Substitutions in a minibinder against a Nocardia deazaflavin-dependent oxidoreductase

The target is a deazaflavin-dependent oxidoreductase of the nitroreductase family from Nocardia, or possibly one domain of it.

Target sequence: MAPLFRLRTPRGYGILTTTGRRSGQPRPKCVRVLREGRRAYLVALMPPHITVERPDAVNAWVHNVRADPRVSLKLPDGTHTGIAREITDPAELAAARNLLCDTVVGLDFGECAVHLRGVPSRGKIRDLHAYWFDTGRAVAVDLID

Starting binder sequence: MTREEAKQIVANHGGAQVAQLIREGYSRESVQKHIRKVARVVRMLETDEDFLRFFIEAEEEAAQ

Modelled complex:
Amino acid sequence: MAPLFRLRTPRGYGILTTTGRRSGQPRPKCVRVLREGRRAYLVALMPPHITVERPDAVNAWVHNVRADPRVSLKLPDGTHTGIAREITDPAELAAARNLLCDTVVGLDFGECAVHLRGVPSRGKIRDLHAYWFDTGRAVAVDLID
Amino acid sequence: MTREEAKQIVANHGGAQVAQLIREGYSRESVQKHIRKVARVVRMLETDEDFLRFFIEAEEEAAQ
Repeated sequence: MAPLFRLRTPRGYGILTTTGRRSGQPRPKCVRVLREGRRAYLVALMPPHITVERPDAVNAWVHNVRADPRVSLKLPDGTHTGIAREITDPAELAAARNLLCDTVVGLDFGECAVHLRGVPSRGKIRDLHAYWFDTGRAVAVDLID
Repeated sequence: MTREEAKQIVANHGGAQVAQLIREGYSRESVQKHIRKVARVVRMLETDEDFLRFFIEAEEEAAQ
């Protein structure tokens, strides 16, 4: 029983559920997550080759957060409720970016192999994390439970 | 890479996420290309010795 529990949301990854701004329905999305205590920083898993096609696009989940910041976030230790916010403070943006780029977990190598050519490496993973952070909207979730 | 990890890679990039990308206006062709890359990675990690080594290295680094 324990093996399936660990593989539902692996370390460093989670499922963010927002409320669809037009439909009102729950919209789950897999995200890369870096958690410090009761704060989680999230980025979308944008594939580089299709994001170049639409470099100015704002992801639907960002629009949902803007309309309703109440979210749930499934992490390896369980599902939490929280308040999502776009990070606007430059010091917080820099800290979140550094923390994301300096943190490597096992599944990052698999994601790296999906997104970048050649054998995955910590350097490629750092570049991918920077890409995800820089091309998306950096979002924080302040956990309230 | 374990089979469960391969399933998570697919989940990260398939299902509802693919539908959402299409709704956001990405071309169907680009999304299909991405899905094919995901499928190739899963197959390579099941049968390719170089990607087996990648899995072992990933486990070692994650253990730190």

All structures and binding effects described here come from computation rather than experiment.

(1) With Y26T, made in the starting design as the first template, the modelled interface deteriorates. Binder Tyr26 lies in the loop between helices 1 and 2, where it rests against Met46, Ile50 and Arg54 of the target. The variant cannot be placed reliably, so the contacts of the threonine are unknown. A short, branched side chain probably cannot cover the nonpolar surface that an aromatic ring spans.

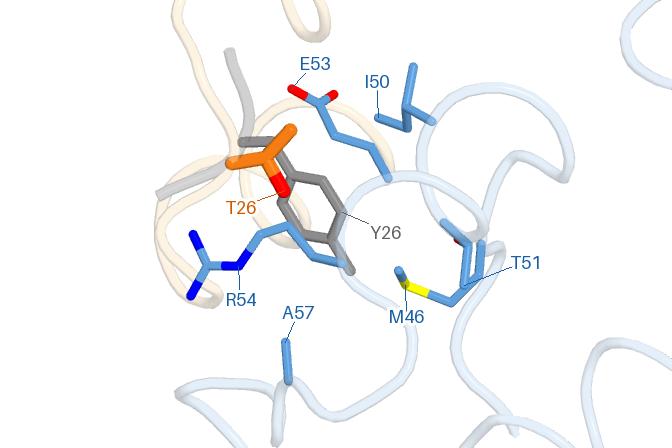
Y26T laid onto the template's pose near target Met46, Ile50 and Arg54, with the old side chain in gray, the new one in orange and target residues in blue. Throughout, dashed lines are the polar contacts of just the one model drawn; the text counts only contacts that most of the models share.

(2) Combining V31G in helix 2 with A58L in helix 3 leaves the modelled interface about as good as before, and the template is retained. Binder Val31 only grazes target Ile50, and glycine makes no lasting contact. Binder Ala58 touches target Phe109, while leucine also reaches Val104, Val105 and Gly106. The binder shifts: its His13 gains contact with target Tyr13 and Leu107 and its Gln17 bonds to target Glu111, but its Gln8 and Ile9 give up contacts. The added packing may be offset by these losses or by glycine's tendency to loosen a helix.

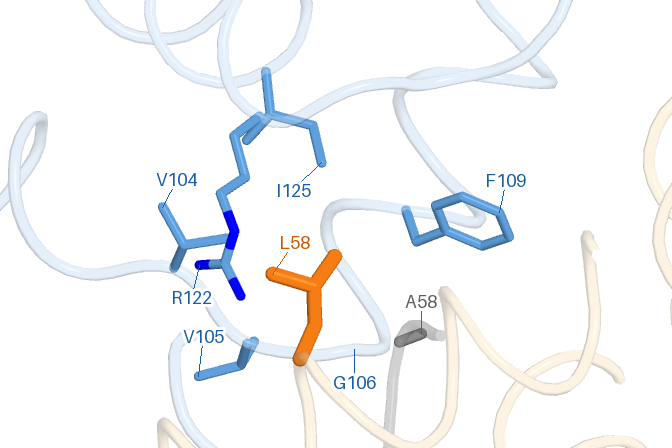
A58L with target Val104, Val105, Gly106 and Phe109.

(3) The modelled interface deteriorates when H13R is introduced in helix 1. Binder His13 lies against target Glu111 and forms a hydrogen bond with it, whereas the arginine variant has no dependable placement. Arginine could in principle pair with a glutamate, so the result suggests that the compact shape of histidine matters more here than a complementary charge.

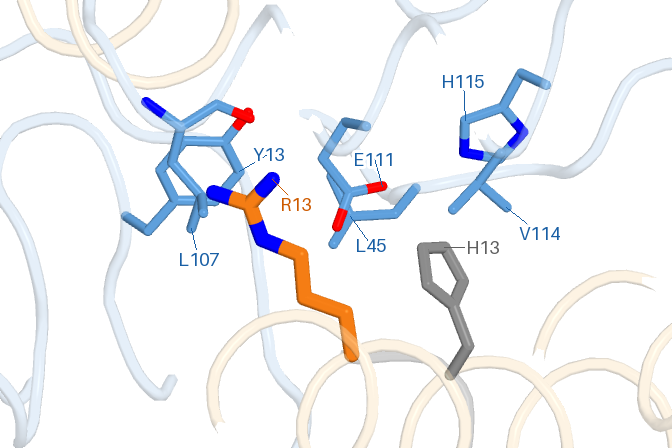
H13R superimposed on the template's pose, with target Tyr13, Leu107 and Glu111.

(4) V41H, in helix 2, causes the modelled interface to deteriorate. Binder Val41 meets Ala113 and Val114 on a target helix, a match between small nonpolar side chains. With histidine, the arrangement of the complex is uncertain. The larger, polar ring may crowd this patch and be buried without a hydrogen-bonding partner.

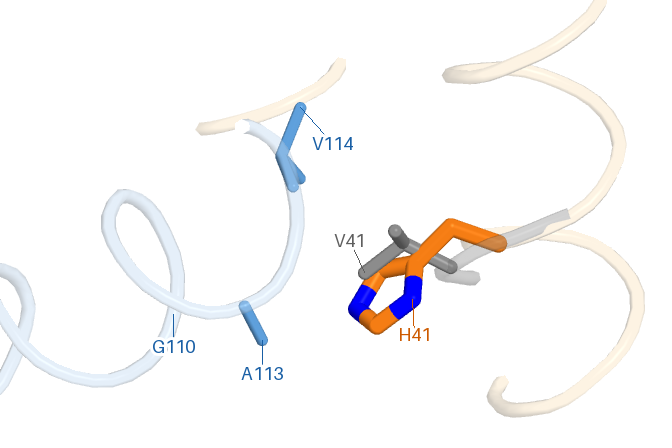
V41H beside target Gly110, Ala113 and Val114.

(5) After A58F in helix 3, the modelled interface deteriorates. The template's alanine touches target Phe109, but the variant yields no trustworthy pose in which to examine the two rings. Since leucine is tolerated here alongside V31G, added size is not always harmful. The rigid, broad phenyl ring may simply be harder to accommodate.

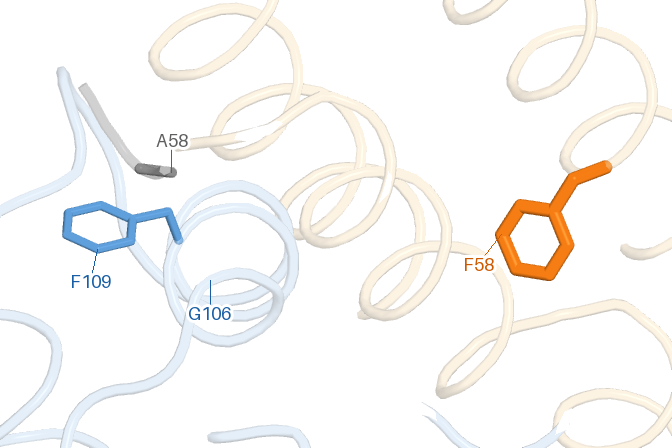
A58F laid onto the template's pose, next to target Gly106 and Phe109.

(6) The variant carrying Y26V in the loop and S30V in helix 2 shows a deterioration of the modelled interface. In the template, Tyr26 covers target Met46, Ile50 and Arg54, while Ser30 touches target Ile50 and hydrogen-bonds to Glu53. Neither valine can be located with confidence against the target. Both the ring and the serine hydroxyl are gone, and although the Y26T result suggests that losing the ring could suffice, the two effects cannot be separated.

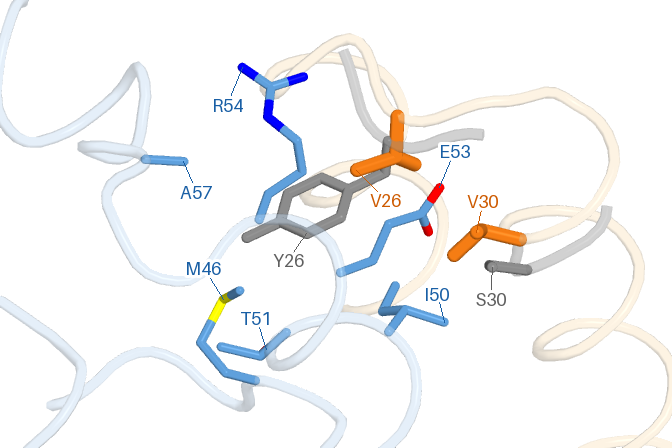
Y26V and S30V superimposed on the template's pose, with target Met46, Ile50, Glu53 and Arg54.

(7) Q8M alters helix 1, and the modelled interface deteriorates. Binder Gln8 lies against target Pro10 and Leu107, nonpolar neighbours that might be expected to suit methionine. Yet the variant has no reliable position on the target, and the known contacts do not explain why.

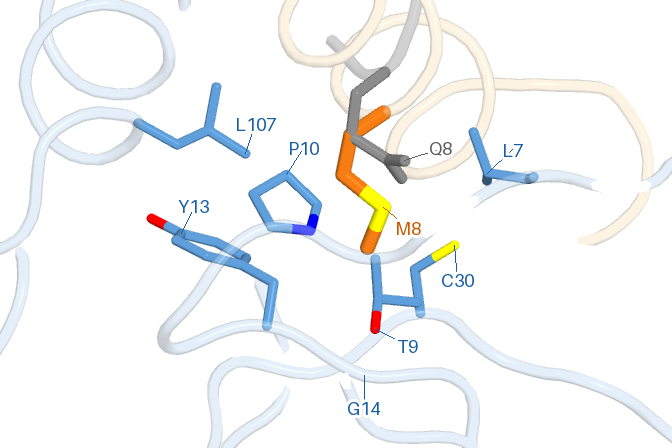
Q8M with target Pro10, Tyr13 and Leu107.

(8) With E24K, at the end of helix 1, the modelled interface improves greatly, and this variant becomes the template. Binder Glu24 contacts target Asn59 and Ala60, bonds to the Ala60 backbone, and makes a backbone hydrogen bond to target Arg54. Lysine keeps only the Arg54 bond and sits near the like charge of target Lys29, so simple charge attraction does not explain the gain. The binder also shifts, bringing its Ile9 onto target Pro10 and its His13 onto target Tyr13 and Leu107. Meanwhile, binder Gln8 leaves target Pro10 and Leu107, and binder Ile9 leaves target Gly110. Removing the glutamate may free helix 1 to settle into a better position.

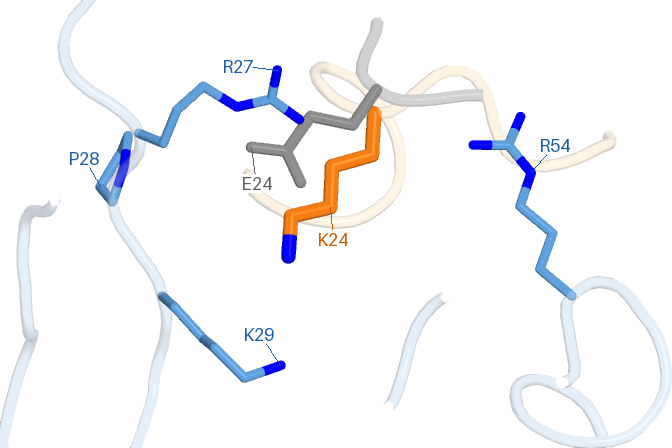
E24K, with the old binder laid onto the new pose, near target Arg27, Pro28, Lys29 and Arg54.

(9) K33T in helix 2 and F54Q in helix 3 together improve the modelled interface, and both join E24K in the template. Binder residue 33 touches target His49 before and after, and binder residue 54 likewise stays against target Phe109. Elsewhere, binder Val41 and Met44 lose contact with target Ala113. These contacts do not account for the improvement, and neither substitution can be credited alone, although contact with target Phe109 evidently does not require an aromatic ring.

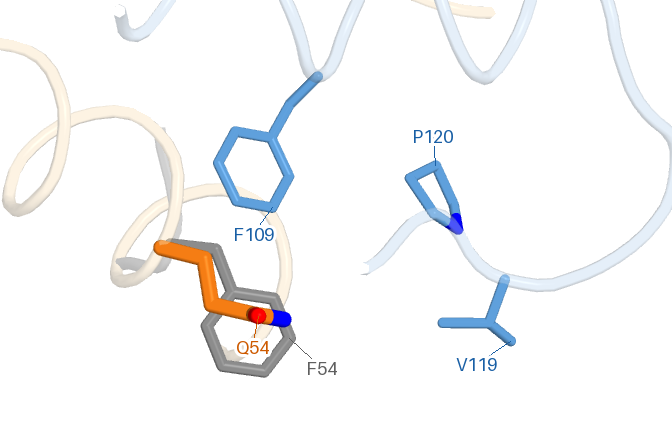
F54Q with target Phe109, Val119 and Pro120.

(10) The loop substitution Y26Q makes the modelled interface deteriorate. In the current template, Tyr26 lies against target Ile50, Glu53 and Arg54, whereas glutamine holds no persistent contact. The loss spreads to its neighbours: binder Leu21 leaves target Ile50, and binder Lys24 and Gly25 lose their backbone hydrogen bonds to target Arg54. Taken with the threonine and valine variants, this suggests that the ring both covers the target surface and holds the loop where its backbone can bond.

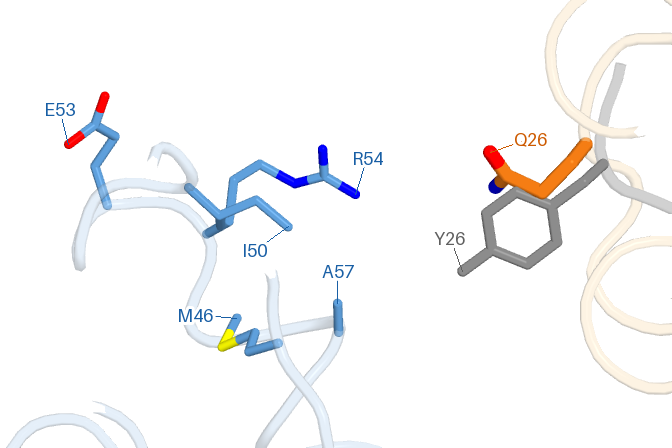
Y26Q beside target Ile50, Glu53 and Arg54.

(11) When I9Y in helix 1 is paired with T33S in helix 2, the modelled interface deteriorates. Binder Ile9 touches target Pro10 and Leu107, but tyrosine keeps only Pro10. Serine, a methyl group smaller than threonine, no longer stays against target His49. Binder His34 also loses its packing with that histidine, binder Leu21 leaves target Ile50, and binder Lys37 loses its bond to the backbone of target Val114. New contacts, from binder His13 to target Glu111 and from binder Lys24 to the backbone of target Ala57, apparently do not compensate. Either substitution, or both, could be responsible.

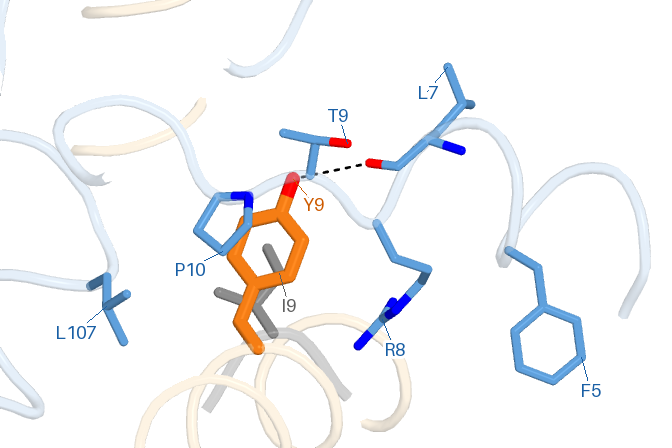
I9Y with target Pro10, Leu107 and nearby residues.

(12) A62D, near the end of helix 3, leads to a deterioration of the modelled interface. Alanine and aspartate both touch target Val105, but the salt bridge between binder Glu59 and target Arg11 disappears. The new carboxylate lies beside a nonpolar side chain and about one helical turn from binder Glu59, so it may both suit its own site poorly and disturb the neighbouring charge pair.

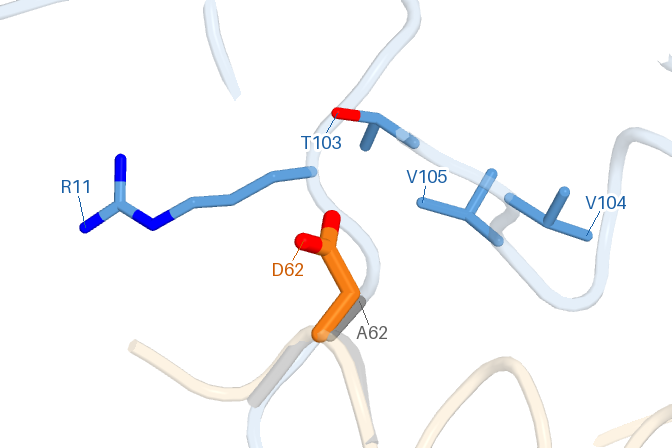
A62D near target Arg11, Val104 and Val105.

(13) The modelled interface holds roughly level with K24V, and the template keeps its lysine. Valine preserves the backbone hydrogen bond to target Arg54 and removes the like charge near target Lys29, while binder His13 loses its hydrogen bond to target Glu111. A backbone bond needs no particular side chain, and the result suggests that the earlier gain at this position owes more to losing glutamate than to acquiring a positive charge.

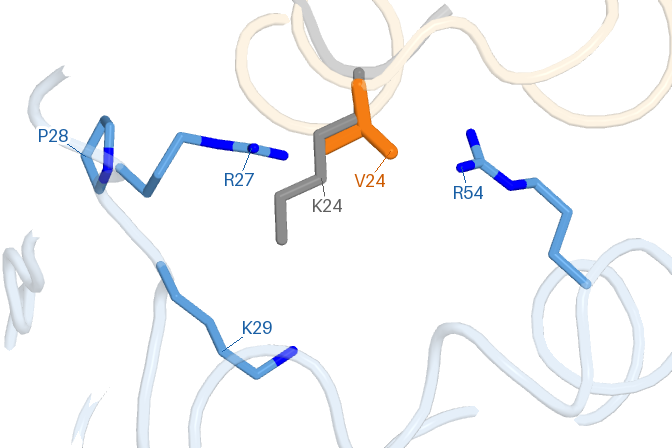
K24V with target Arg27, Pro28, Lys29 and Arg54.

(14) F51L, in helix 3, makes little difference to the modelled interface and is not carried forward. Leucine reaches target Phe109 and Pro120 just as phenylalanine does. Binder Val41 regains target Ala113, while binder Ala58 and Ala62 lose target Phe109 and Val105, respectively. A sizeable hydrophobic side chain appears sufficient at this site, whether or not it is aromatic.

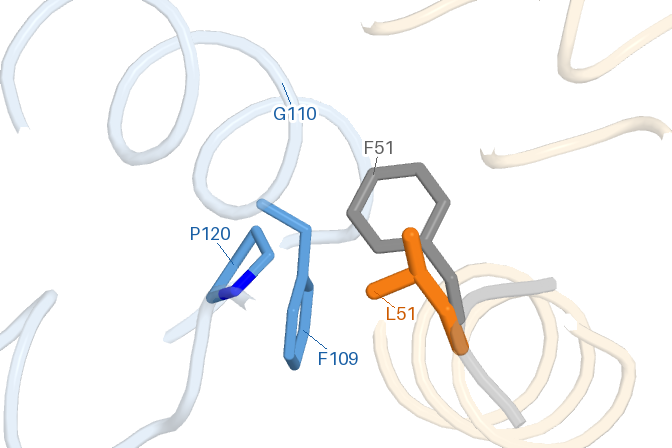
F51L beside target Phe109, Gly110 and Pro120.

(15) With K24L at the end of helix 1, the modelled interface is essentially as good as the template's, which stays in place. As with valine, the backbone bond to target Arg54 survives, the like-charge approach to target Lys29 is removed, and binder His13 loses its bond to target Glu111. The similar results for lysine, valine and leucine imply that this position does not depend on a close side-chain fit.

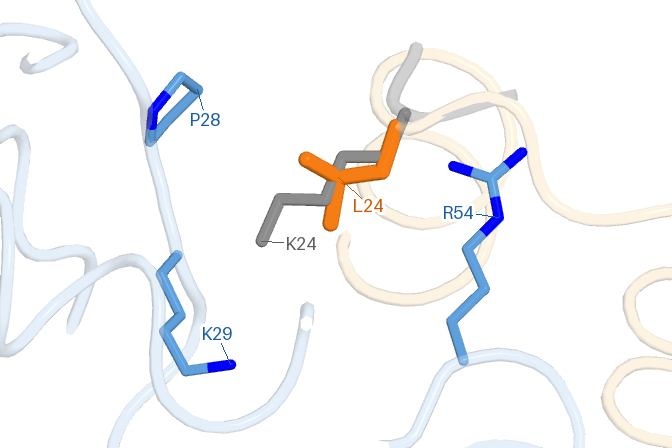
K24L with target Pro28, Lys29 and Arg54.

(16) F55Q and E59Y are made together in helix 3, and the modelled interface deteriorates sharply. Binder Phe55 rests on target Gly106 and Leu107, while binder Glu59 forms a salt bridge with target Arg11 and a hydrogen bond to the Gly106 backbone. Neither replacement maintains contact with the target, and the binder adopts a different pose. Removing a hydrophobic contact and a charge pair on adjacent turns probably unseats the helix, though the share of each substitution is unknown.

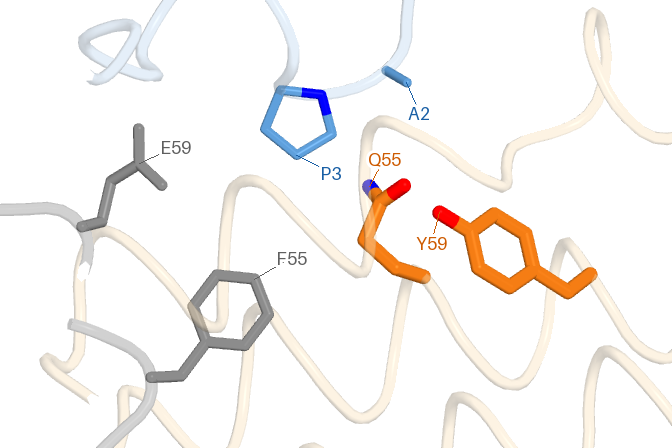
F55Q and E59Y, with the old binder laid onto the new pose, shown with target Ala2 and Pro3.

(17) S27T in the loop and E59D in helix 3 leave the modelled interface about level, and neither is adopted. Threonine keeps both the backbone and side-chain hydrogen bonds of serine to target Glu53 and adds packing against it. Aspartate preserves the salt bridge to target Arg11 and the bond to the Gly106 backbone, and also rests against that glycine. Binder Ala62 loses contact with target Val105. Each substitution conserves the interacting group, a hydroxyl or a carboxylate, which probably explains the tolerance.

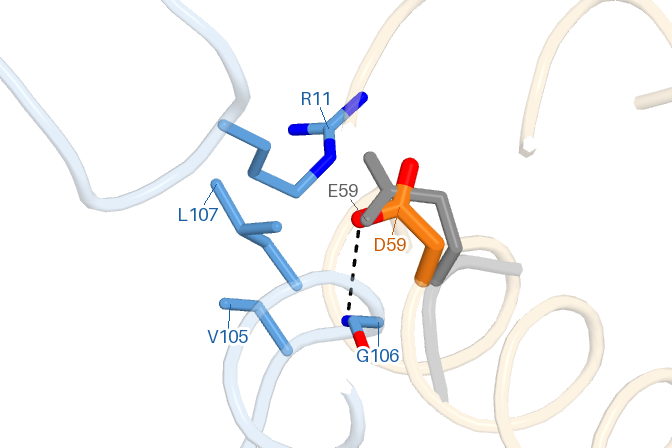
E59D with target Arg11, Val105, Gly106 and Leu107.

The best design overall is variant 9, which carries E24K, K33T and F54Q. Its interface is predicted with confidence and is greatly improved over that of the starting design.

Final binder sequence: MTREEAKQIVANHGGAQVAQLIRKGYSRESVQTHIRKVARVVRMLETDEDFLRQFIEAEEEAAQ

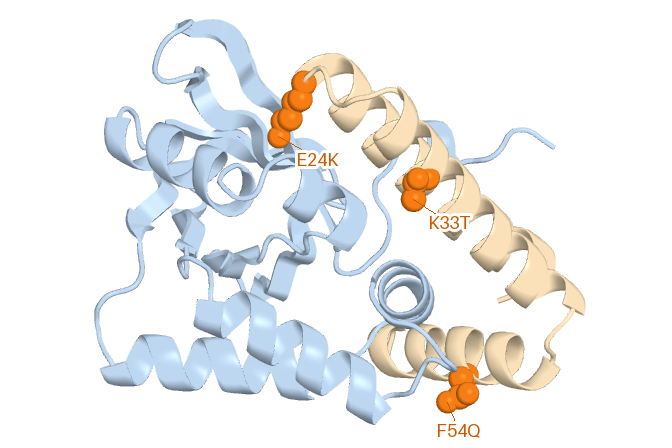
The whole final complex, with the target in pale blue, the binder in pale orange and the side chains introduced by E24K, K33T and F54Q as orange spheres.

The predictions favor a binder that engages this target through helix 1, the following loop and helix 3, with support from helix 2. In helix 1, they favor an aliphatic Ile9 against target Pro10 and Leu107, and a compact His13 that touches target Tyr13 and bonds to Glu111. In the loop, they favor an aromatic Tyr26 over target Ile50 and Arg54, with hydroxyls at binder positions 27 and 30 available to target Glu53. In helix 3, they favor phenylalanine or leucine at position 51 against target Phe109 and Pro120, Phe55 against target Gly106 and Leu107, and an acidic residue at position 59 facing target Arg11. Binder Thr33 and Gln54 are favored as a pair, and the evidence for binder positions 9, 27, 30, 55 and 59 likewise comes only from paired substitutions.

At binder position 24, the predictions accept lysine, valine or leucine and disfavor glutamate. They also argue against replacing binder Tyr26 with a smaller, nonaromatic residue, and against methionine at binder position 8, arginine at 13, histidine at 41, phenylalanine at 58 and aspartate at 62. Above all, they disfavor giving up binder Phe55 and the acidic residue at position 59 together.